# Nanobody mutants against an Alcaligenes MgtE domain protein

Target, the magnesium transporter MgtE intracellular domain-containing protein from Alcaligenes: MFRLNLFRSAPHNNALQDALRLAASRQRQGYLLELLQTHGAREFAYALNDLSGRTIENALSTLPTVERSQVLKHLSRRAKARLNDVEGFRYQPTHAVLTLPSFVM

Starting nanobody, numbered sequentially rather than by an antibody scheme: QLQLVESGGGLVQAGGSLRLSCTASGRPSYMGWFRQGPGKEREFVALIYWNRGSTSYADSVKGRFTISRDNAKNTLYLQMNSLKSEDTAVYYCAFYRLKYITPGVDIYWGKGTRVTVSS

Predicted complex (target, then binder):
Amino acid sequence: MFRLNLFRSAPHNNALQDALRLAASRQRQGYLLELLQTHGAREFAYALNDLSGRTIENALSTLPTVERSQVLKHLSRRAKARLNDVEGFRYQPTHAVLTLPSFVM
Amino acid sequence: QLQLVESGGGLVQAGGSLRLSCTASGRPSYMGWFRQGPGKEREFVALIYWNRGSTSYADSVKGRFTISRDNAKNTLYLQMNSLKSEDTAVYYCAFYRLKYITPGVDIYWGKGTRVTVSS
């Protein structure tokens, strides 16, 4: 017997989450931006919240600085903690924006 | 199969107005308008993200054209005011669907509706 609506109270938007996992690993900036624009930063971050720190880092490092900041604002504390535990992630912008390496650390 | 039905094109004098419509048989992620003038490449006109309603316009139409949609009717609109001869083109409805399982974007095009702006 199939009960396809074996229901949980809120969808976790598993389709968005799966798409983010693949797009982040392949560093598909254009597609990530369209997902972000379609869903907004809050829903985008919500879908990232259950992903590994590496996947979150890949998604954020692929986004431009402004969009990255918008998403980071809405990440959960647990997701931020996993992101800060990612080894080897470092970068420094040269002139325009202080992007804090602390989310790497 | 997705169907896109465009309407609203026609002949209008410079300074005049037209409203284009595009009705889709399904719900998009976002939709937009492109146009192709005689001897020119197809160019972007305007885009609207379906759920959030945010919009983007080509510089050449800002302040004169307004994109909008009716979610209940799956219908996209383009209000074109202060028309110029340079706006003469075939206007194409573009329907975008984000794919999540096989990440990517499917793009579907209407057949186009002709707009002629007489000087």

All structures and binding outcomes described here were computational predictions, and none was measured.

1. The starting nanobody served as the reference for R to H at position 52. R52 hydrogen-bonded to the backbone of target Q37 and lay against H39 and G40. The mutant was predicted to bind worse. It could not be placed reliably on the target, perhaps because histidine was too short to reach that backbone.

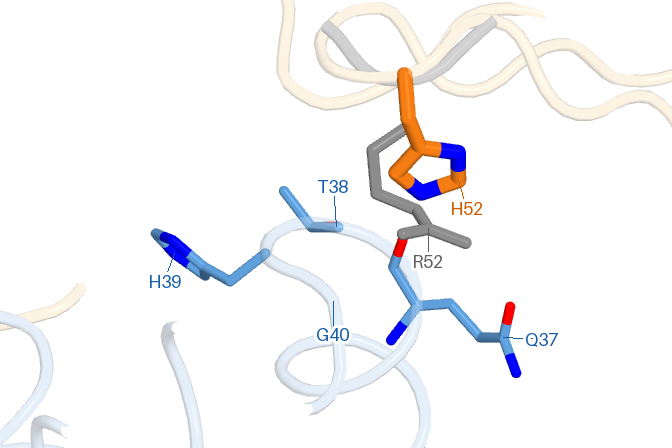
R to H at position 52, overlaid on the reference pose near target Q37, H39 and G40, with the old side chain gray, the new one orange and target residues blue. The close-ups each come from a single predicted structure, whose polar contacts are dashed; only those that persist from model to model count as bonds in the text.

2. P to G at position 103 removed a ring that rested on target A19, L22 and Y31, at a residue whose backbone hydrogen-bonded to target R28. The mutation was predicted to diminish binding. No dependable pose emerged, but glycine would presumably have left that hydrophobic patch uncovered.

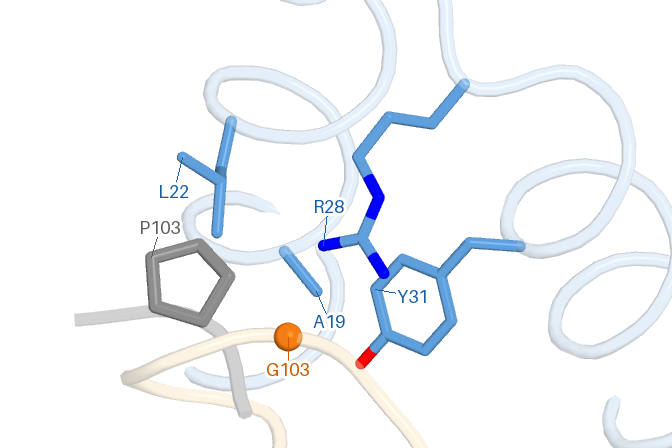
P to G at position 103, with target A19, L22, R28 and Y31.

3. Binder Y100 sat among target A15, L16, A19, L35 and H39, and hydrogen-bonded to the histidine. With Y to A at position 100, the nanobody was less likely to bind, by the model. Its placement was uncertain, and the likely cost was losing both the ring's packing and the hydroxyl.

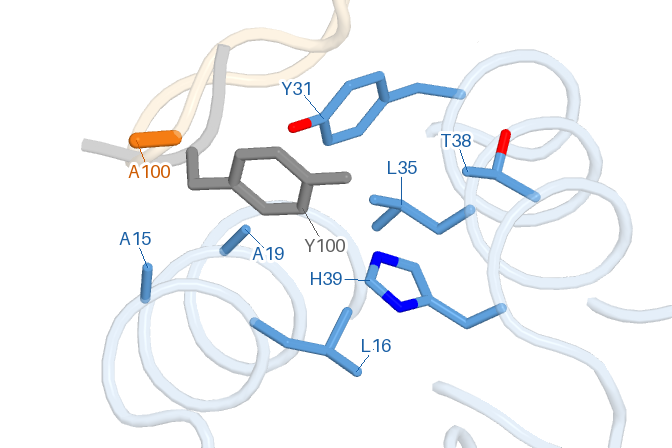
Y to A at position 100, overlaid on the reference pose near target A15, L16, A19, L35 and H39.

4. L to M at position 98 changed a side chain nestled against target Y31, E34, L35 and T38. This mutant was predicted to bind worse and had no well-defined pose. Both residues are hydrophobic, so leucine's branched, less flexible shape may have suited this helical surface better.

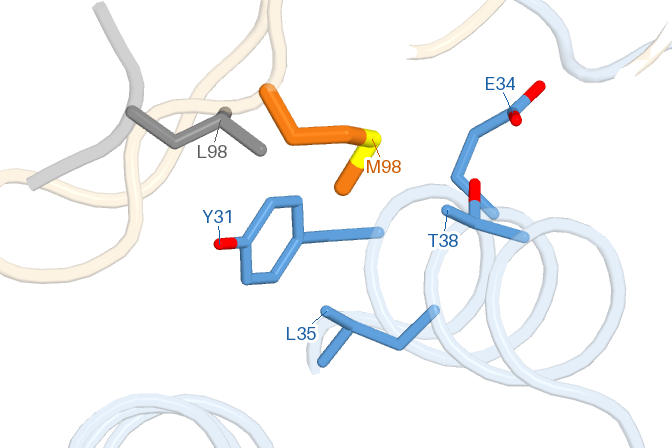
L to M at position 98, with target Y31, E34, L35 and T38.

5. Binder S54 made no consistent contact with the target. S to N at position 54 was predicted to boost binding, and the mutant became the reference. N54 hydrogen-bonded to target Q37, probably because its amide reached a partner that the shorter serine could not.

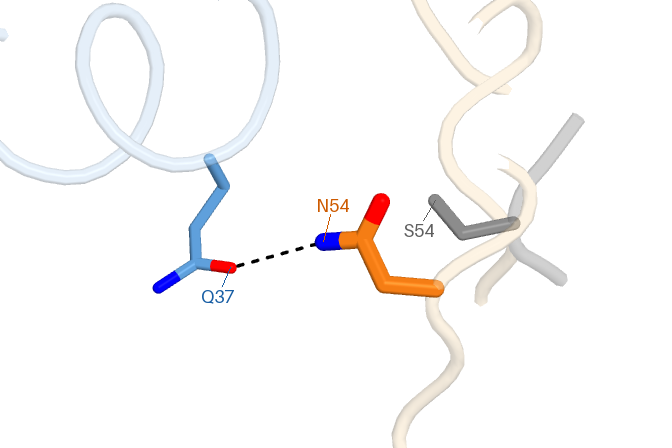
S to N at position 54, with target Q37.

6. I to P at position 107 replaced a residue that leaned on target M105. By the model, the mutant was far less likely to bind. No reliable complex was obtained. Proline restricts the backbone and removes its amide hydrogen, so it may have distorted the nanobody's long binding loop.

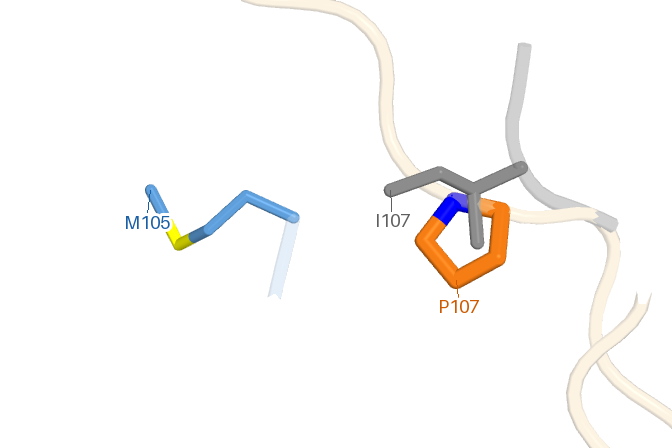
I to P at position 107, overlaid on the reference pose near target M105.

7. Binder G104 only grazed target R28 and Y31. G to V at position 104 was predicted to diminish binding sharply, and left the pose unresolved. Such light contacts did not explain the loss, though valine may have lacked room or resisted a backbone conformation open to glycine.

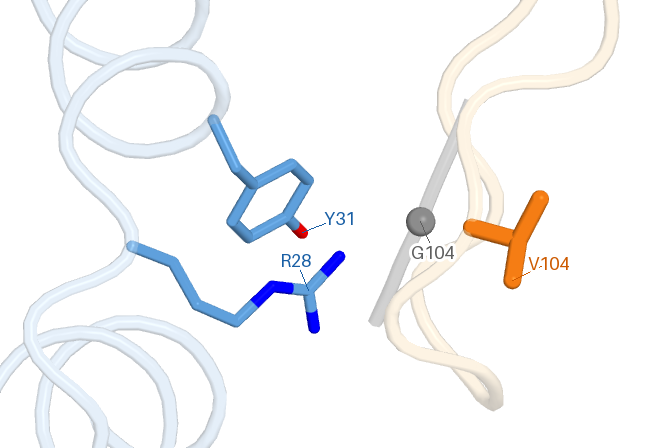
G to V at position 104, overlaid on the reference pose near target R28 and Y31.

8. R to A at position 52 cut back the side chain that reached target Q37, H39 and G40. The mutant was predicted to bind far worse. Its pose was not trustworthy, but a methyl group could presumably supply neither arginine's hydrogen bond nor its packing.

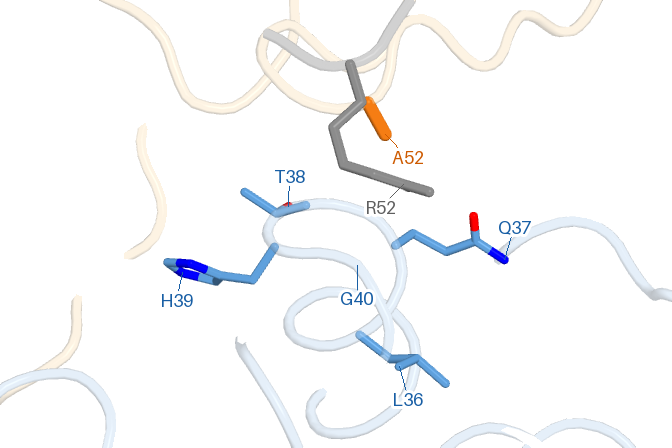
R to A at position 52, with target Q37, H39 and G40.

9. P to L at position 103 exchanged the proline that contacted target A19, L22, Y31 and R28. This nanobody was predicted to bind better and became the reference. L103 kept the hydrophobic contacts and added packing against target A23 and R28. The wider coverage apparently outweighed losing the backbone hydrogen bond to R28.

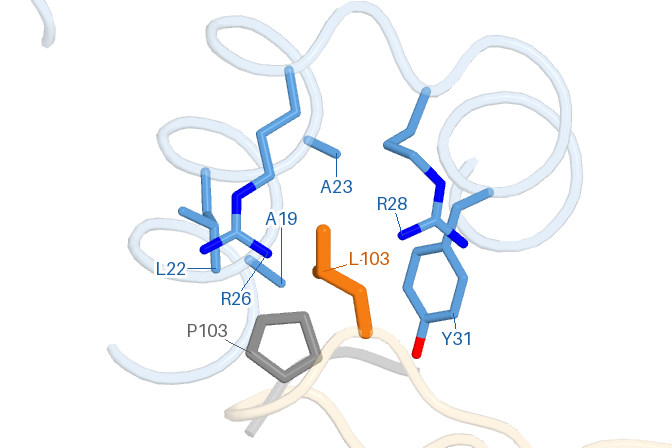
P to L at position 103, with target A19, L22, A23, R28 and Y31.

10. Binder K99 hydrogen-bonded through its backbone to target Y31. K to D at position 99 left predicted binding about the same, so lysine stayed. D99 made the same bond, which probably explained why reversing the side chain's charge mattered so little.

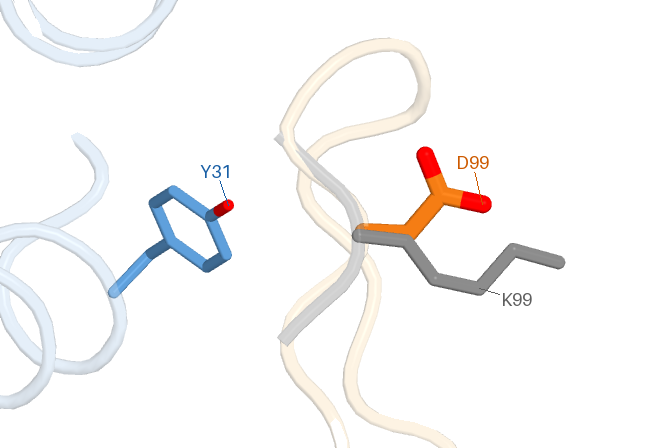
K to D at position 99, with target Y31.

11. Y to R at position 96 replaced a tyrosine that just brushed target F103. The mutant was much less likely to bind, by the model. R96 formed a salt bridge with target E34, and binder S29 and R27 gained hydrogen bonds to target E34 and the T38 backbone, respectively. However, binder Y49 lost its hold on E34, and binder R52 its bond to target Q37. The new interactions seemed to displace more valuable ones.

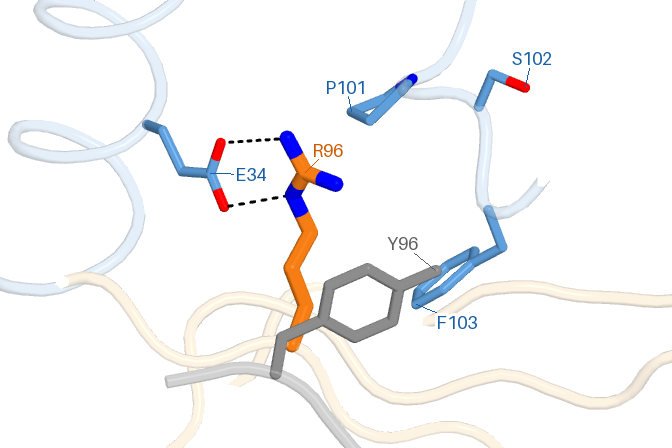
Y to R at position 96, with target E34, P101 and F103.

12. Y to W at position 100 enlarged the ring lodged among target A15, L16, A19, L35 and H39. The mutation was predicted to diminish binding greatly, and no convincing pose was found. Tryptophan was probably too bulky for the site, and it lacked a hydroxyl to offer H39.

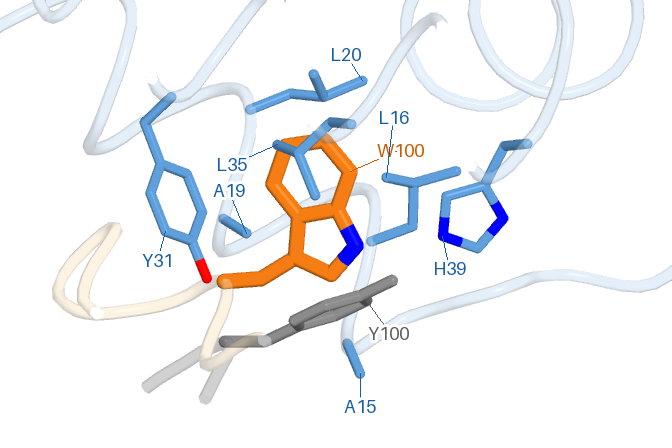
Y to W at position 100, overlaid on the reference pose near target A15, L16, A19, L35 and H39.

13. Binder L103 covered target A19, L22, A23, R28 and Y31. L to I at position 103 made the nanobody more likely to bind, by the model, and was carried into the reference. I103 touched the same residues and restored the backbone hydrogen bond to R28. Branching nearer the main chain may have allowed both at once.

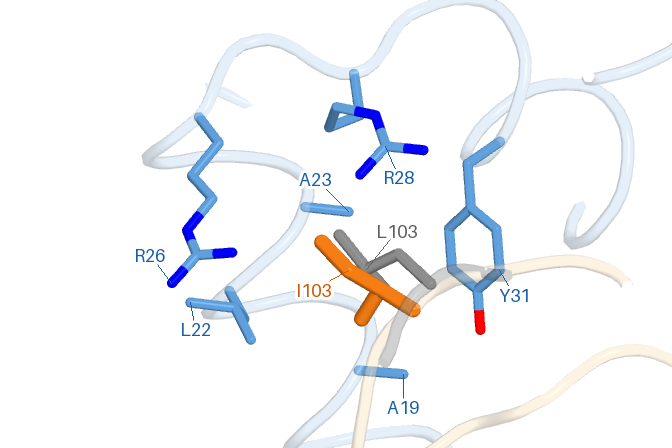
L to I at position 103, with target A19, L22, A23, R28 and Y31.

14. Y to R at position 96 was tried in this reference, where Y96 had no persistent target contact. The mutant was predicted to bind far worse. The pose shifted, with R96 salt-bridging target E34 and touching P101 and F103. Binder S29 and Y30 gained contacts, but Y49 and R52 again lost their bonds to target E34 and Q37, suggesting the same poor exchange.

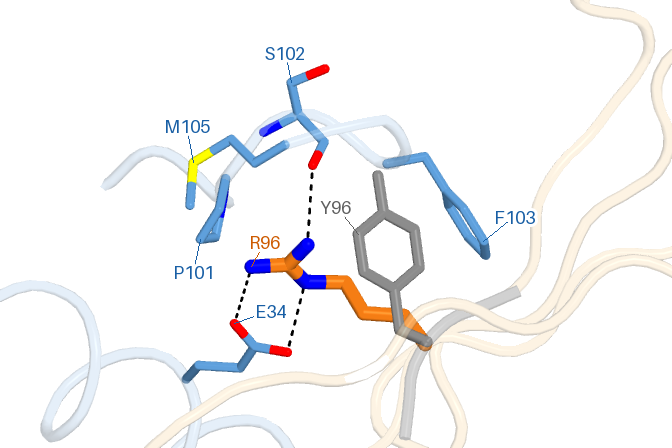
Y to R at position 96, with target E34, P101, F103 and M105.

15. Y was the substitute in R to Y at position 52, where arginine bonded to the target's Q37 backbone and touched H39 and G40. The mutation was predicted to diminish binding severely. Y52 lay against target H39 and bonded to its backbone instead. Binder N51 and L98 gained contacts, but I103 lost its bond to target R28, so accommodating the ring may have disturbed the wider interface.

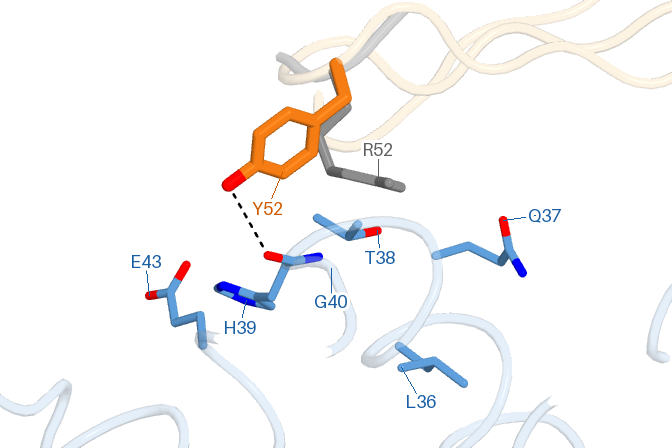
R to Y at position 52, with target Q37, T38, H39 and G40.

16. Binder S56 had no regular partner on the target. With S to R at position 56, the nanobody was predicted to bind about as well, and the reference stood. R56 only skimmed target E34, apparently too lightly to benefit from the opposite charge.

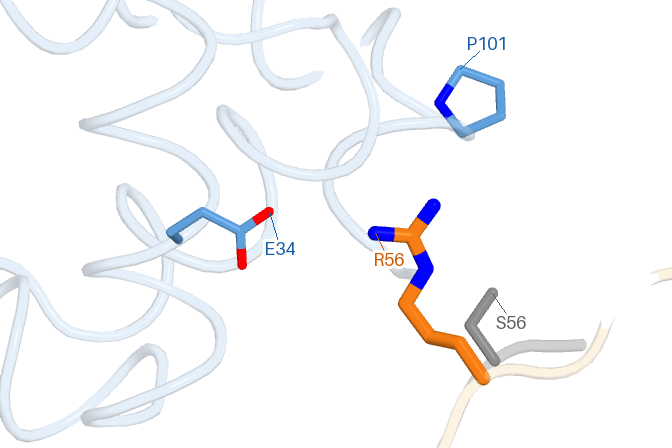
S to R at position 56, with target E34 and P101.

17. R to Q at position 52 put a neutral amide where arginine met target Q37, H39 and G40. The mutant was less likely to bind, by the model. Q52 kept the packing on H39 and G40, but both it and binder N54 now lacked bonds to the Q37 backbone. Packing alone seemed insufficient here.

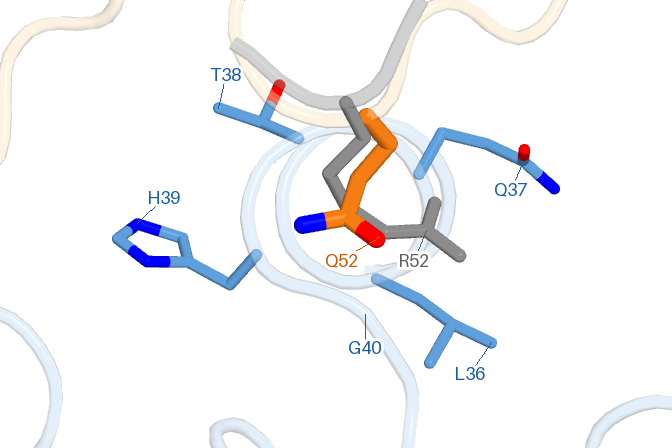
R to Q at position 52, with target Q37, H39 and G40.

18. Y to F at position 96 removed the hydroxyl from a residue with no stable target contact. Predicted binding was essentially unchanged, and tyrosine was retained. F96 made no lasting contact either, suggesting that the hydroxyl contributed little.

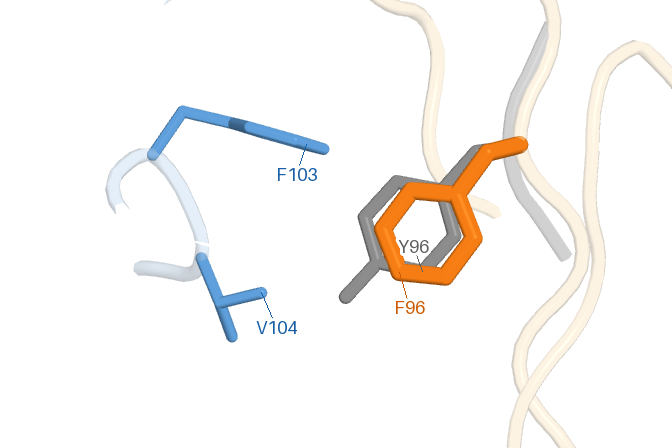
Y to F at position 96, with target F103 and V104.

The best design carried S to N at position 54 and P to I at position 103. It had a confidently modelled interface and was predicted to bind far better than the starting nanobody.

Its sequence: QLQLVESGGGLVQAGGSLRLSCTASGRPSYMGWFRQGPGKEREFVALIYWNRGNTSYADSVKGRFTISRDNAKNTLYLQMNSLKSEDTAVYYCAFYRLKYITIGVDIYWGKGTRVTVSS

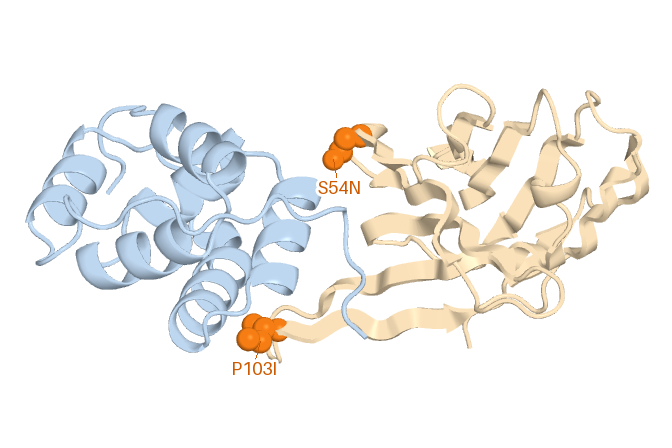
The whole final complex, with the target pale blue, the binder pale orange and side chains differing from the start as orange spheres.

Against this target's helices, the predictions favored closely fitted hydrophobic side chains on the binder: leucine at 98, tyrosine at 100 and isoleucine at 103, where leucine came second. They also favored hydrogen bonds from binder R52 and N54 to target Q37, and from binder Y49 to target E34, although Y49 itself was never mutated. Aspartate at binder position 99, arginine at 56 and phenylalanine at 96 were tolerated without gain.

The predictions disfavored replacing binder R52, shrinking or enlarging Y100, and introducing methionine at 98, glycine at 103, valine at 104 or proline at 107. They also argued against arginine at 96, whose salt bridge came with the loss of existing hydrogen bonds.